Mutating a nanobody against the UPF0250 protein YPO2600

The site on the UPF0250 protein YPO2600/y1174/YP_1113 poses a problem of mixed chemistry. Its helices and strands present aromatic rings, methionines and leucines right beside glutamates, lysines and a serine-containing loop. A binder has to cover the greasy parts while leaving the polar groups either a partner or access to water.

Target sequence: MKTKLNELLEFPCSFTYKVMGIAEPQLVDQVVEVVQRHAPGEYTPQVKPSSKGNYHSVSITITATHIDQVETLYEELGNLELVKMVL

Starting nanobody: QVQLQESGGGLVQAGGSLRLSCAASERLDSNMSIGWYRQAPGKEREFVATITLLGLTNYADSVKGRFTISRDNAKNTVYLQMNSLKPEDTAVYYCAALIARDGDLYYYWGQGTQVTVSS

Predicted starting complex, target first:
């Protein structure tokens, strides 16, 4: 079954990205920079180190206003060199 | 532990199309993404495409506009539709499940399926 995300979401809505990236000091700032380009605002991302220490999980929640915003952020976050996975 | 089985590979002429399938042994969940990777002879395995439970997708620049990843949740199957194939797309294509657990990433790989694009 194909389901378009814009049929499942009512905007505006809260949307949380969980970004799994290499544990480097600049990871969080790069994530916030991408988010700020498409959803300007004040953000306090939650950061959890992995059990082995090689990765950080950065959780950031936006108020999404349209589906293109959600899709573009997913793509741009996933394209960051330090980022291995976006959930 | 998730098991993945690819199918749909083969030989195709340049400009042609193929559809790859990846059947997963377990239901996809929110801590998992399924994707496609490929490895050409003498090269490192490279990312091709990924899809989340909600259907958000990402693609390598080299395949954008030509490849489409999709899924069928009822069948626990992810598809890669490959159009406008080029000889440089020749590779073994691997389905992979990437699972996040306690901040760690775990990769589970299928056996791979050969795609050969003749000029």
């Amino acid at each position: 079954m194909k389901t378009k995300l814009n049929e499942l979401l009512e905007f505006p809505c809260s949307f949380t990205y969980k970004v799994m990236g290499i544990a480097e000091p600049q990871l969080v700032d790069q994530v916030v920079e991408v988010v700020q380009r498409h959803a300007p605002g004040e953000y306090t991302p939650q950061v959890k180190p992995s059990s082995k220490g090689n990765y950080h999980s950065v959780s950031i929640t936006i108020t999404a206003t349209h589906i293109d915003q959600v899709e573009t952020l997913y793509e741009e976050l996933g394209n960051l060199e330090l980022v291995k996975m976006v959930l | 532990q998730v098991q993945l089985q690819e199918s749909g590979g083969g030989l195709v002429q340049a400009g042609g199309s193929l559809r790859l399938s990846c059947a997963a042994s377990e239901r996809l969940d929110s801590n998992m993404s399924i994707g496609w990777y490929r490895q050409a002879p003498g090269k490192e395995r490279e990312f091709v495409a990924t899809i989340t439970l909600l259907g958000l997708t990402n693609y390598a620049d080299s395949v954008k506009g030509r490849f489409t990843i999709s899924r069928d949740n009822a069948k626990n199957t992810v598809y890669l539709q490959m159009n406008s194939l080029k000889p440089e797309d020749t590779a073994v294509y691997y389905c992979a499940a990437l699972i996040a657990r306690d901040g760690d990433l775990y990769y589970y790989w299928g056996q791979g399926t050969q795609v050969t694009v003749s000029s």

All structures and binding changes here are computed predictions, with nothing measured in the lab. Numbering runs sequentially along each chain and follows no antibody scheme. Every mutation is in the nanobody, and each mutant is built from and compared with the working design, meaning the best one so far.

1. The mutations are T57M, D104T and L105I, and the predicted verdict is destabilizing for binding. In the working design, D104 in CDR3 hydrogen bonds to target S50 and S51 and rests against K52, while its neighbor L105 lies against target M20, Y55, K84 and M85. T57 in CDR2 only grazes target Y74 and E75. The mutant cannot be placed reliably, and the blame cannot be divided among its mutations.

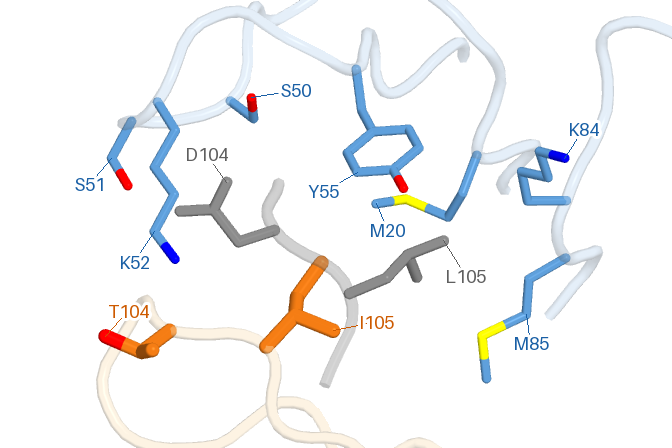
L105I and D104T laid onto the earlier pose near target M20, S50, S51 and Y55, with old side chains gray, new ones orange and target residues blue. Only one of the repeated predictions is pictured each time, with dashes for its possible hydrogen bonds; the discussion ignores those that don't recur across predictions.

2. The L56I mutant's affinity is estimated to be lower than that of the working design. L56 in CDR2 nestles among target L5, F15, V70, E71 and Y74, a largely hydrophobic patch. Isoleucine is just as greasy but branches closer to the backbone. With no dependable structure for the mutant, I can only infer that shape matters here.

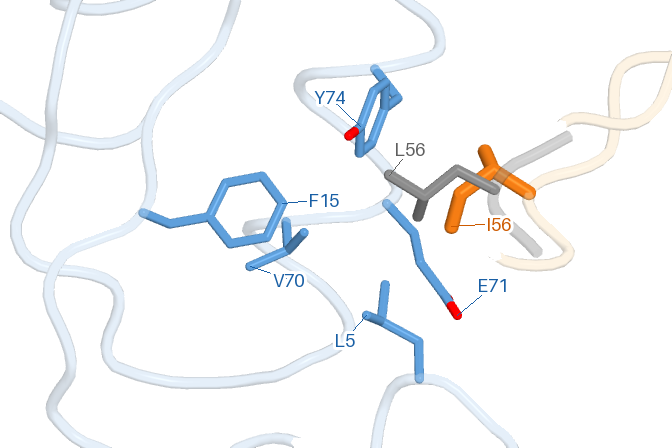
L56I among target L5, F15, V70, E71 and Y74.

3. I'd call S30P with L56I and N58F a predicted loser for binding. S30 in CDR1 merely brushes target L87, whereas N58 in CDR2 hydrogen bonds to target N79 and the backbone of E75. A phenylalanine side chain cannot make such bonds. Still, the new pose is uncertain, and L56I is unfavorable by itself, so this says little about the other two mutations.

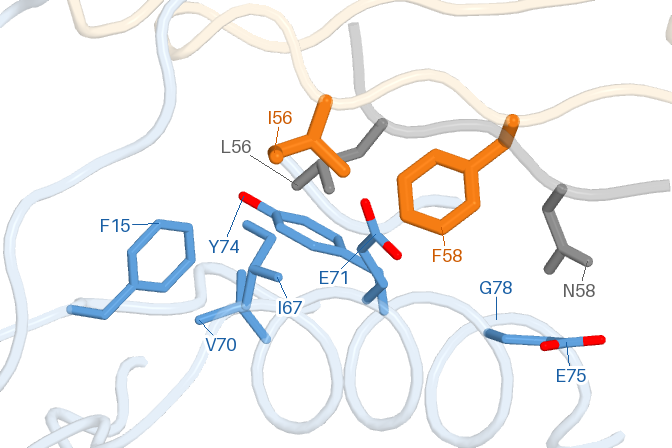
L56I and N58F with target F15, V70, Y74, E75 and G78.

4. For L98Y, the computed verdict is destabilizing for binding. L98 in CDR3 leans on target M85, a natural pairing of flexible nonpolar side chains. Tyrosine's rigid ring and hydroxyl may fit that spot poorly, though there is no trustworthy pose to confirm it.

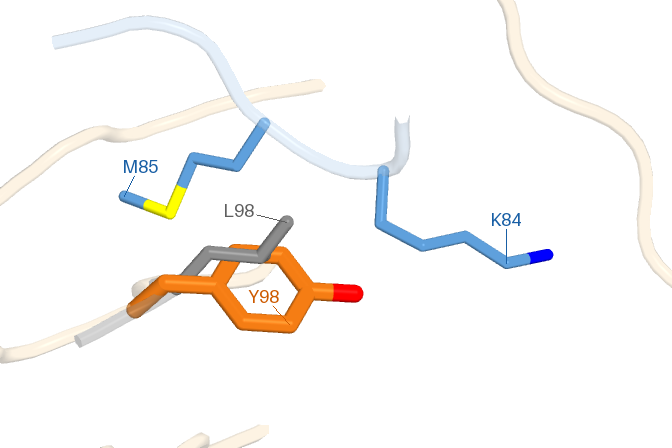
L98Y laid onto the earlier pose beside target K84 and M85.

5. With S30D, T50I and D104P, estimated affinity falls below that of the working design. Binder S30 and T50 (CDR2) make only glancing contact with target L87 and Y74, respectively. Proline at 104 removes the carboxylate facing target S50 and S51 and also restricts the CDR3 backbone. That makes it my main suspect, but it is not tested alone and the mutant's placement is unresolved.

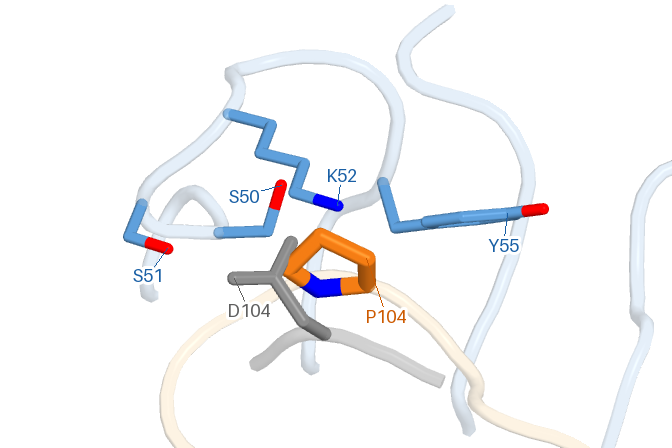
D104P laid onto the earlier pose near target S50, S51, K52 and Y55.

6. T52W, L54Q and D104Q together look like a loser for predicted binding. In CDR2, T52 sits against target Y74 and L54 against target F15. Tryptophan adds a lot of bulk, glutamine at 54 offers a polar amide to an aromatic ring, and glutamine at 104 is longer than aspartate and uncharged. Any of these could hurt, and no clear pose emerges to separate them.

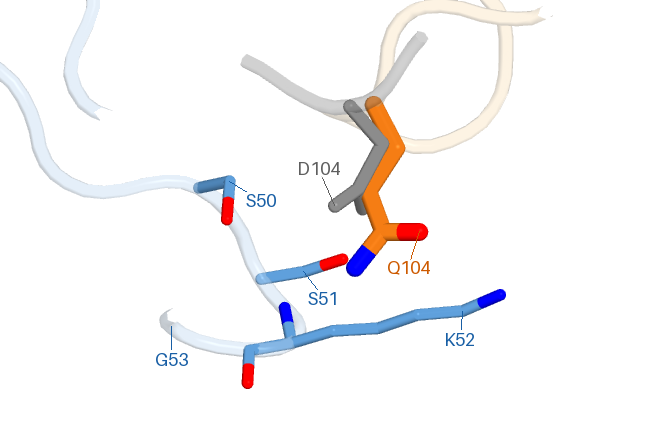
D104Q laid onto the earlier pose by target S50, S51, K52 and G53.

7. The mutations are N31F, G103Q and D104H, and the modelled effect on binding is destabilizing. N31 in CDR1 skims target K18, M85 and L87, while G103 in CDR3 skims target M20, S50 and Y55. Larger side chains could in principle extend those contacts, but the mutant has no convincing bound arrangement. It also gives up the aspartate at 104, which may mask anything useful.

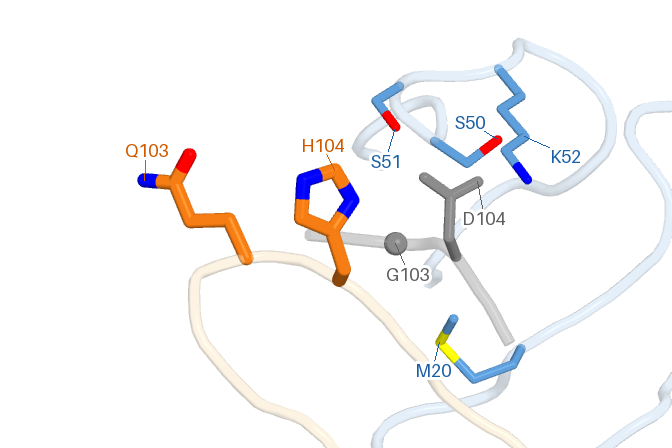
D104H and G103Q laid onto the earlier pose near target M20, S50, S51 and K52.

8. The D102E mutant's affinity is estimated to be close to that of the working design. This CDR3 residue forms a backbone-to-backbone hydrogen bond with target S51, both before and after the mutation. A main-chain bond plausibly cares little about an extra methylene in the side chain. The working design keeps D102.

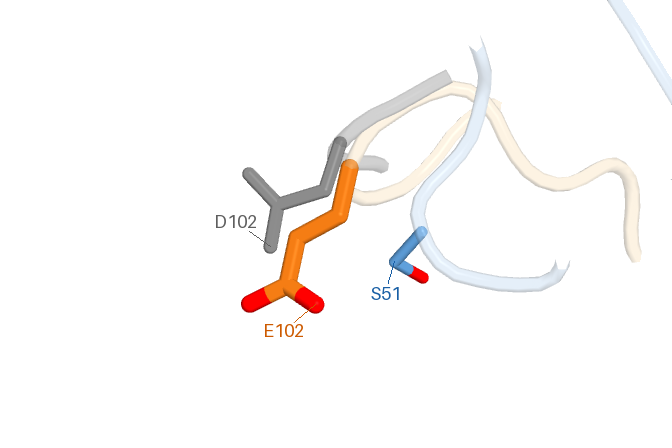
D102E beside target S51.

9. I'd call N31L with T52L and L54M a loser for modelled binding. All the new side chains are hydrophobic, which sounds suitable given that binder 52 and 54 face target Y74 and F15, and binder 31 lies near target M85 and L87. Yet the mutant cannot be positioned with confidence. Greasiness alone seems insufficient, and the contacts do not identify a culprit.

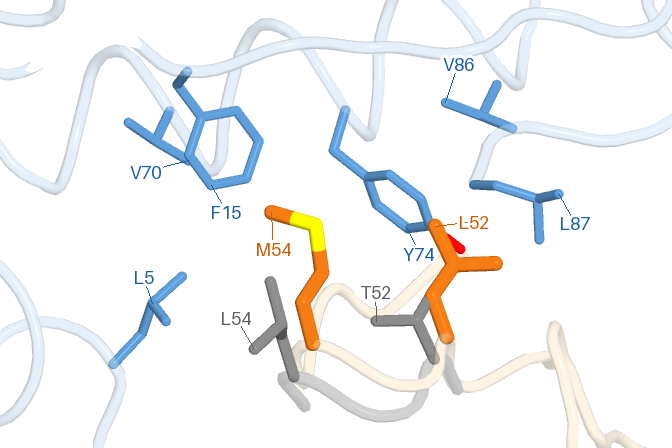
L54M and T52L laid onto the earlier pose among target L5, F15, Y74 and L87.

10. For S30P, N31Q and L105I, the predicted verdict is destabilizing for binding. The two CDR1 residues are peripheral, whereas L105 is well engaged with target M20, Y55, K84 and M85. Moving its branch point could spoil that fit. However, the mutant's pose is doubtful, and proline could equally disturb CDR1.

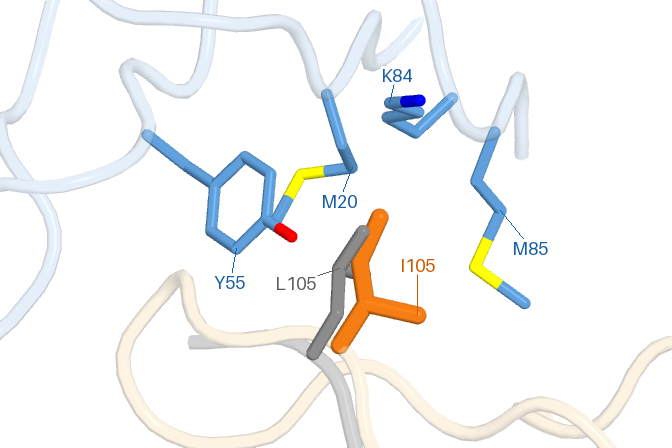
L105I with target M20, Y55, K84 and M85.

11. The mutant carrying S30W, D102N and D104T is expected to bind more weakly than the working design. It puts a large ring at the interface edge near target L87 and removes two negative charges beside the target's S50 to K52 loop. Serine hydroxyls and a lysine generally suit carboxylates, so the lost charge is a reasonable explanation, although no reliable structure supports it.

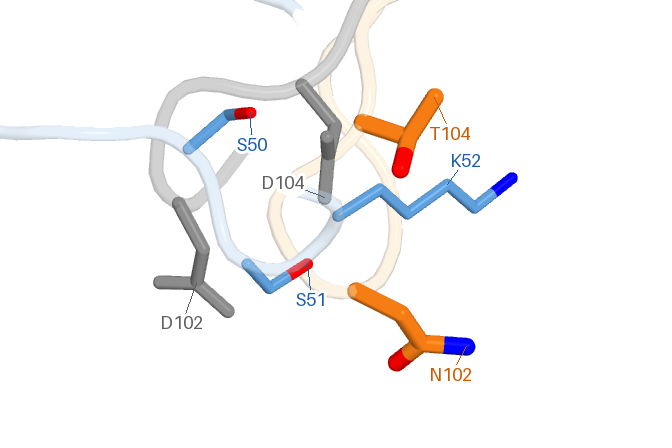
D104T and D102N laid onto the earlier pose near target S50, S51 and K52.

12. I'd call N58R a big winner for predicted binding. Asparagine contacts target E75 and hydrogen bonds to its backbone and to N79. Arginine gives up that backbone bond, keeps a bond to N79, and lies along the target helix over Y74, E75 and G78. Its long side chain probably covers more surface while still offering a polar tip, and its charge may suit the nearby glutamate, though no salt bridge is seen. N58R joins the working design.

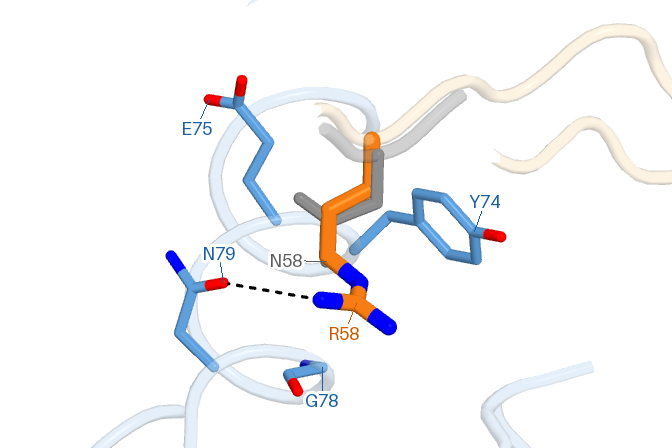
N58R with target Y74, E75, G78 and N79.

13. The mutations are R58T, A100Y and G103S, and the computed verdict is strongly destabilizing for binding. Threonine is too short to reproduce arginine's reach along the target helix. A100 in CDR3 only lightly contacts target M20, M85 and L87, but tyrosine may overfill that space, and serine costs position 103 the flexibility of glycine. Without a credible pose, these effects remain entangled.

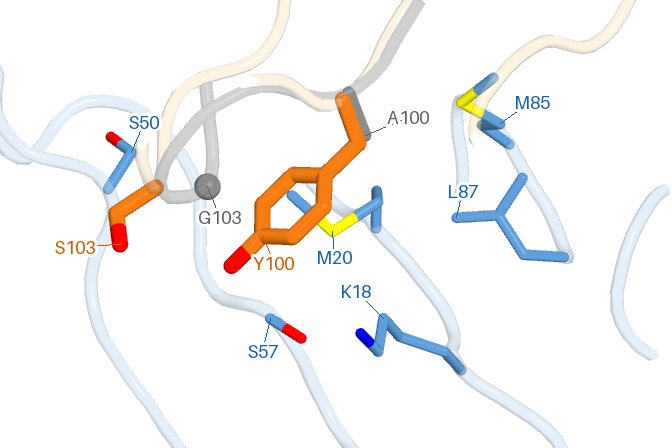
A100Y and G103S with target K18, M20, S50, S57, M85 and L87.

14. The T52I mutant's affinity is estimated to be far higher than that of the working design. Isoleucine keeps the contact with target Y74 and also reaches L87. Elsewhere, binder S33 picks up a contact with target M85 as binder L105 loses it. Isoleucine retains threonine's beta branching while replacing the hydroxyl with hydrocarbon, which likely suits this nonpolar spot. Tryptophan and leucine appear here only alongside other mutations, so they offer no clean comparison. T52I is carried forward.

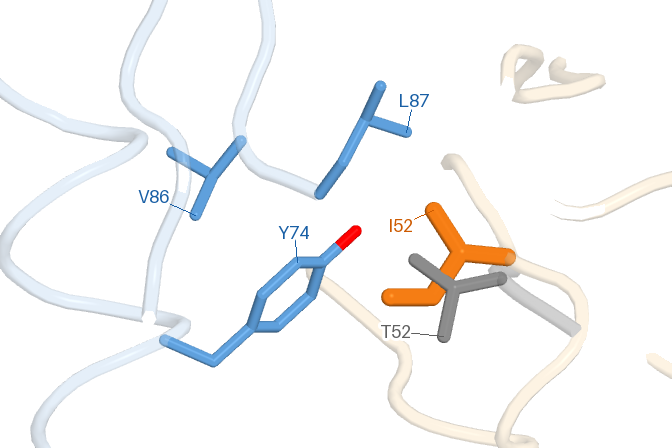
T52I with target Y74, V86 and L87.

15. I'd rate L28D with I52T and R101G a heavy loser for predicted binding. Positions 28 in CDR1 and 101 in CDR3 have no persistent target contact before or after. Threonine at 52 still meets target Y74 but no longer reaches L87, and binder D104 loses a hydrogen bond it makes to the backbone of target K52 in the working design. Undoing the previous gain is probably explanation enough, though the other mutations could affect loop shape.

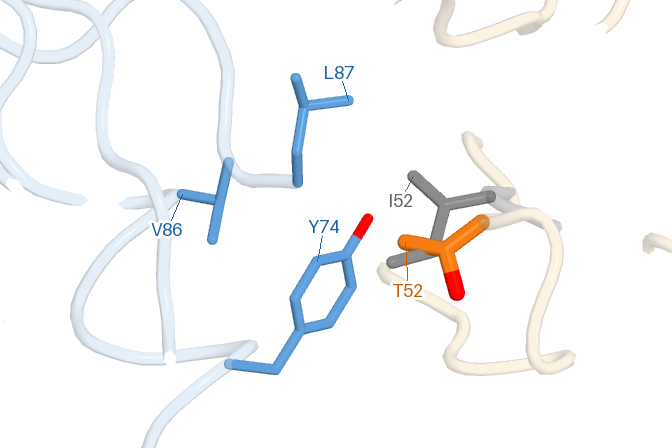
I52T with target Y74, V86 and L87.

16. For L98W, D104S and L105T, the modelled verdict is strongly destabilizing for binding. The nanobody shifts on the target. W98 spreads over target M20, Y55, K84 and M85, much of it formerly covered by binder L105. T105 touches target M20 and hydrogen bonds to S57 and the S51 backbone, and binder Y107 meets target Y55. In exchange, S104 lets go of the target loop, binder D102 loses its bond to target S51, and binder L56 and R58 lose target V70 and Y74, respectively. My reading is that the new CDR3 contacts cannot repay the disruption across the site.

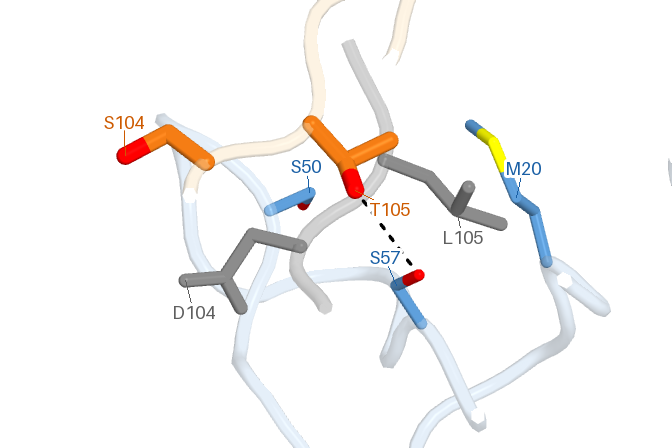
L105T and D104S near target M20, S50 and S57, with the old binder laid onto the new pose.

17. With L28M, A100T and G103D, affinity is estimated to be higher than that of the working design. D103 forms a salt bridge with target K18, hydrogen bonds to S57 and lies against K48 and S57, where glycine had no side chain to offer. T100 firms up alanine's faint contacts with target M20 and M85, while M28 has no lasting contact. Binder D102 loses its backbone bond to target S51, and binder L105 trades target M20 for M85. The charge pairing and snugger fit are both plausible contributors, but neither is isolated. All three mutations are kept.

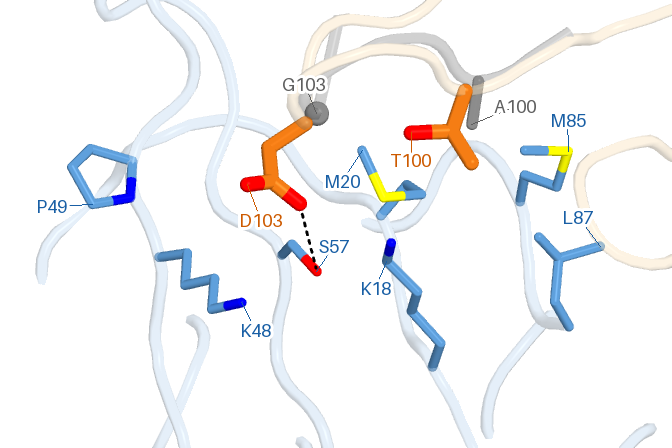
G103D and A100T with target K18, M20, K48, S57 and M85.

The best design overall is mutant 17, which carries L28M, T52I, N58R, A100T and G103D. It is predicted to bind far better than the starting nanobody, and its interface is modelled with confidence.

Final sequence: QVQLQESGGGLVQAGGSLRLSCAASERMDSNMSIGWYRQAPGKEREFVATIILLGLTRYADSVKGRFTISRDNAKNTVYLQMNSLKPEDTAVYYCAALITRDDDLYYYWGQGTQVTVSS

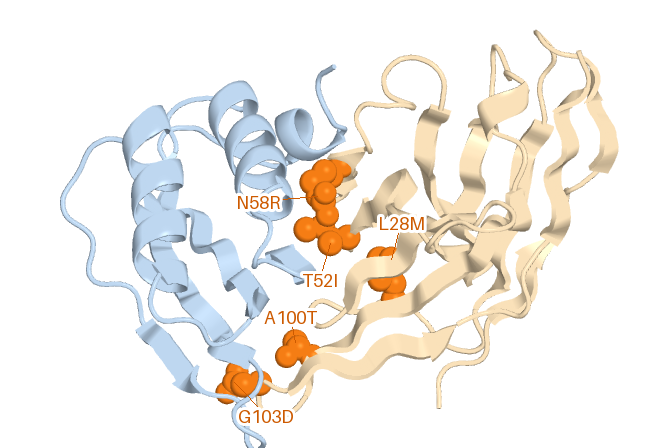
The whole final complex, with the target pale blue, the binder pale orange and the side chains that differ from the start as orange spheres.

So what does this target want? On its helical side, the predictions favor a CDR2 with well-fitted aliphatic side chains: isoleucine at 52 against target Y74 and L87, leucine at 54 against L5 and F15, and leucine at 56 among L5, V70, E71 and Y74. Beside them they favor arginine at 58, long enough to lie along the helix and hydrogen bond to target N79 and the G78 backbone. Positions 52, 56 and 58 have the firmest support, because each is tested by a single mutation.

Across the strands and loop, the predictions favor modest side chains around target M85, supplied by binder S33, L98, T100 and L105, with aspartates at the polar edge. Binder D103 pairs with target K18 and S57, and binder D104 with target S50 and S51. Every mutant that replaces D104 is predicted to bind worse, although none replaces it alone. Position 102 accepts either acidic residue.

The predictions argue against isoleucine at 56, tyrosine at 98 and a return to the smaller polar residues at 52 and 58. More tentatively, they discourage large aromatics at 98 and 100 in general, beta-branched residues at 105, and any CDR3 change that gains local contact at the cost of CDR2's fit on the helix.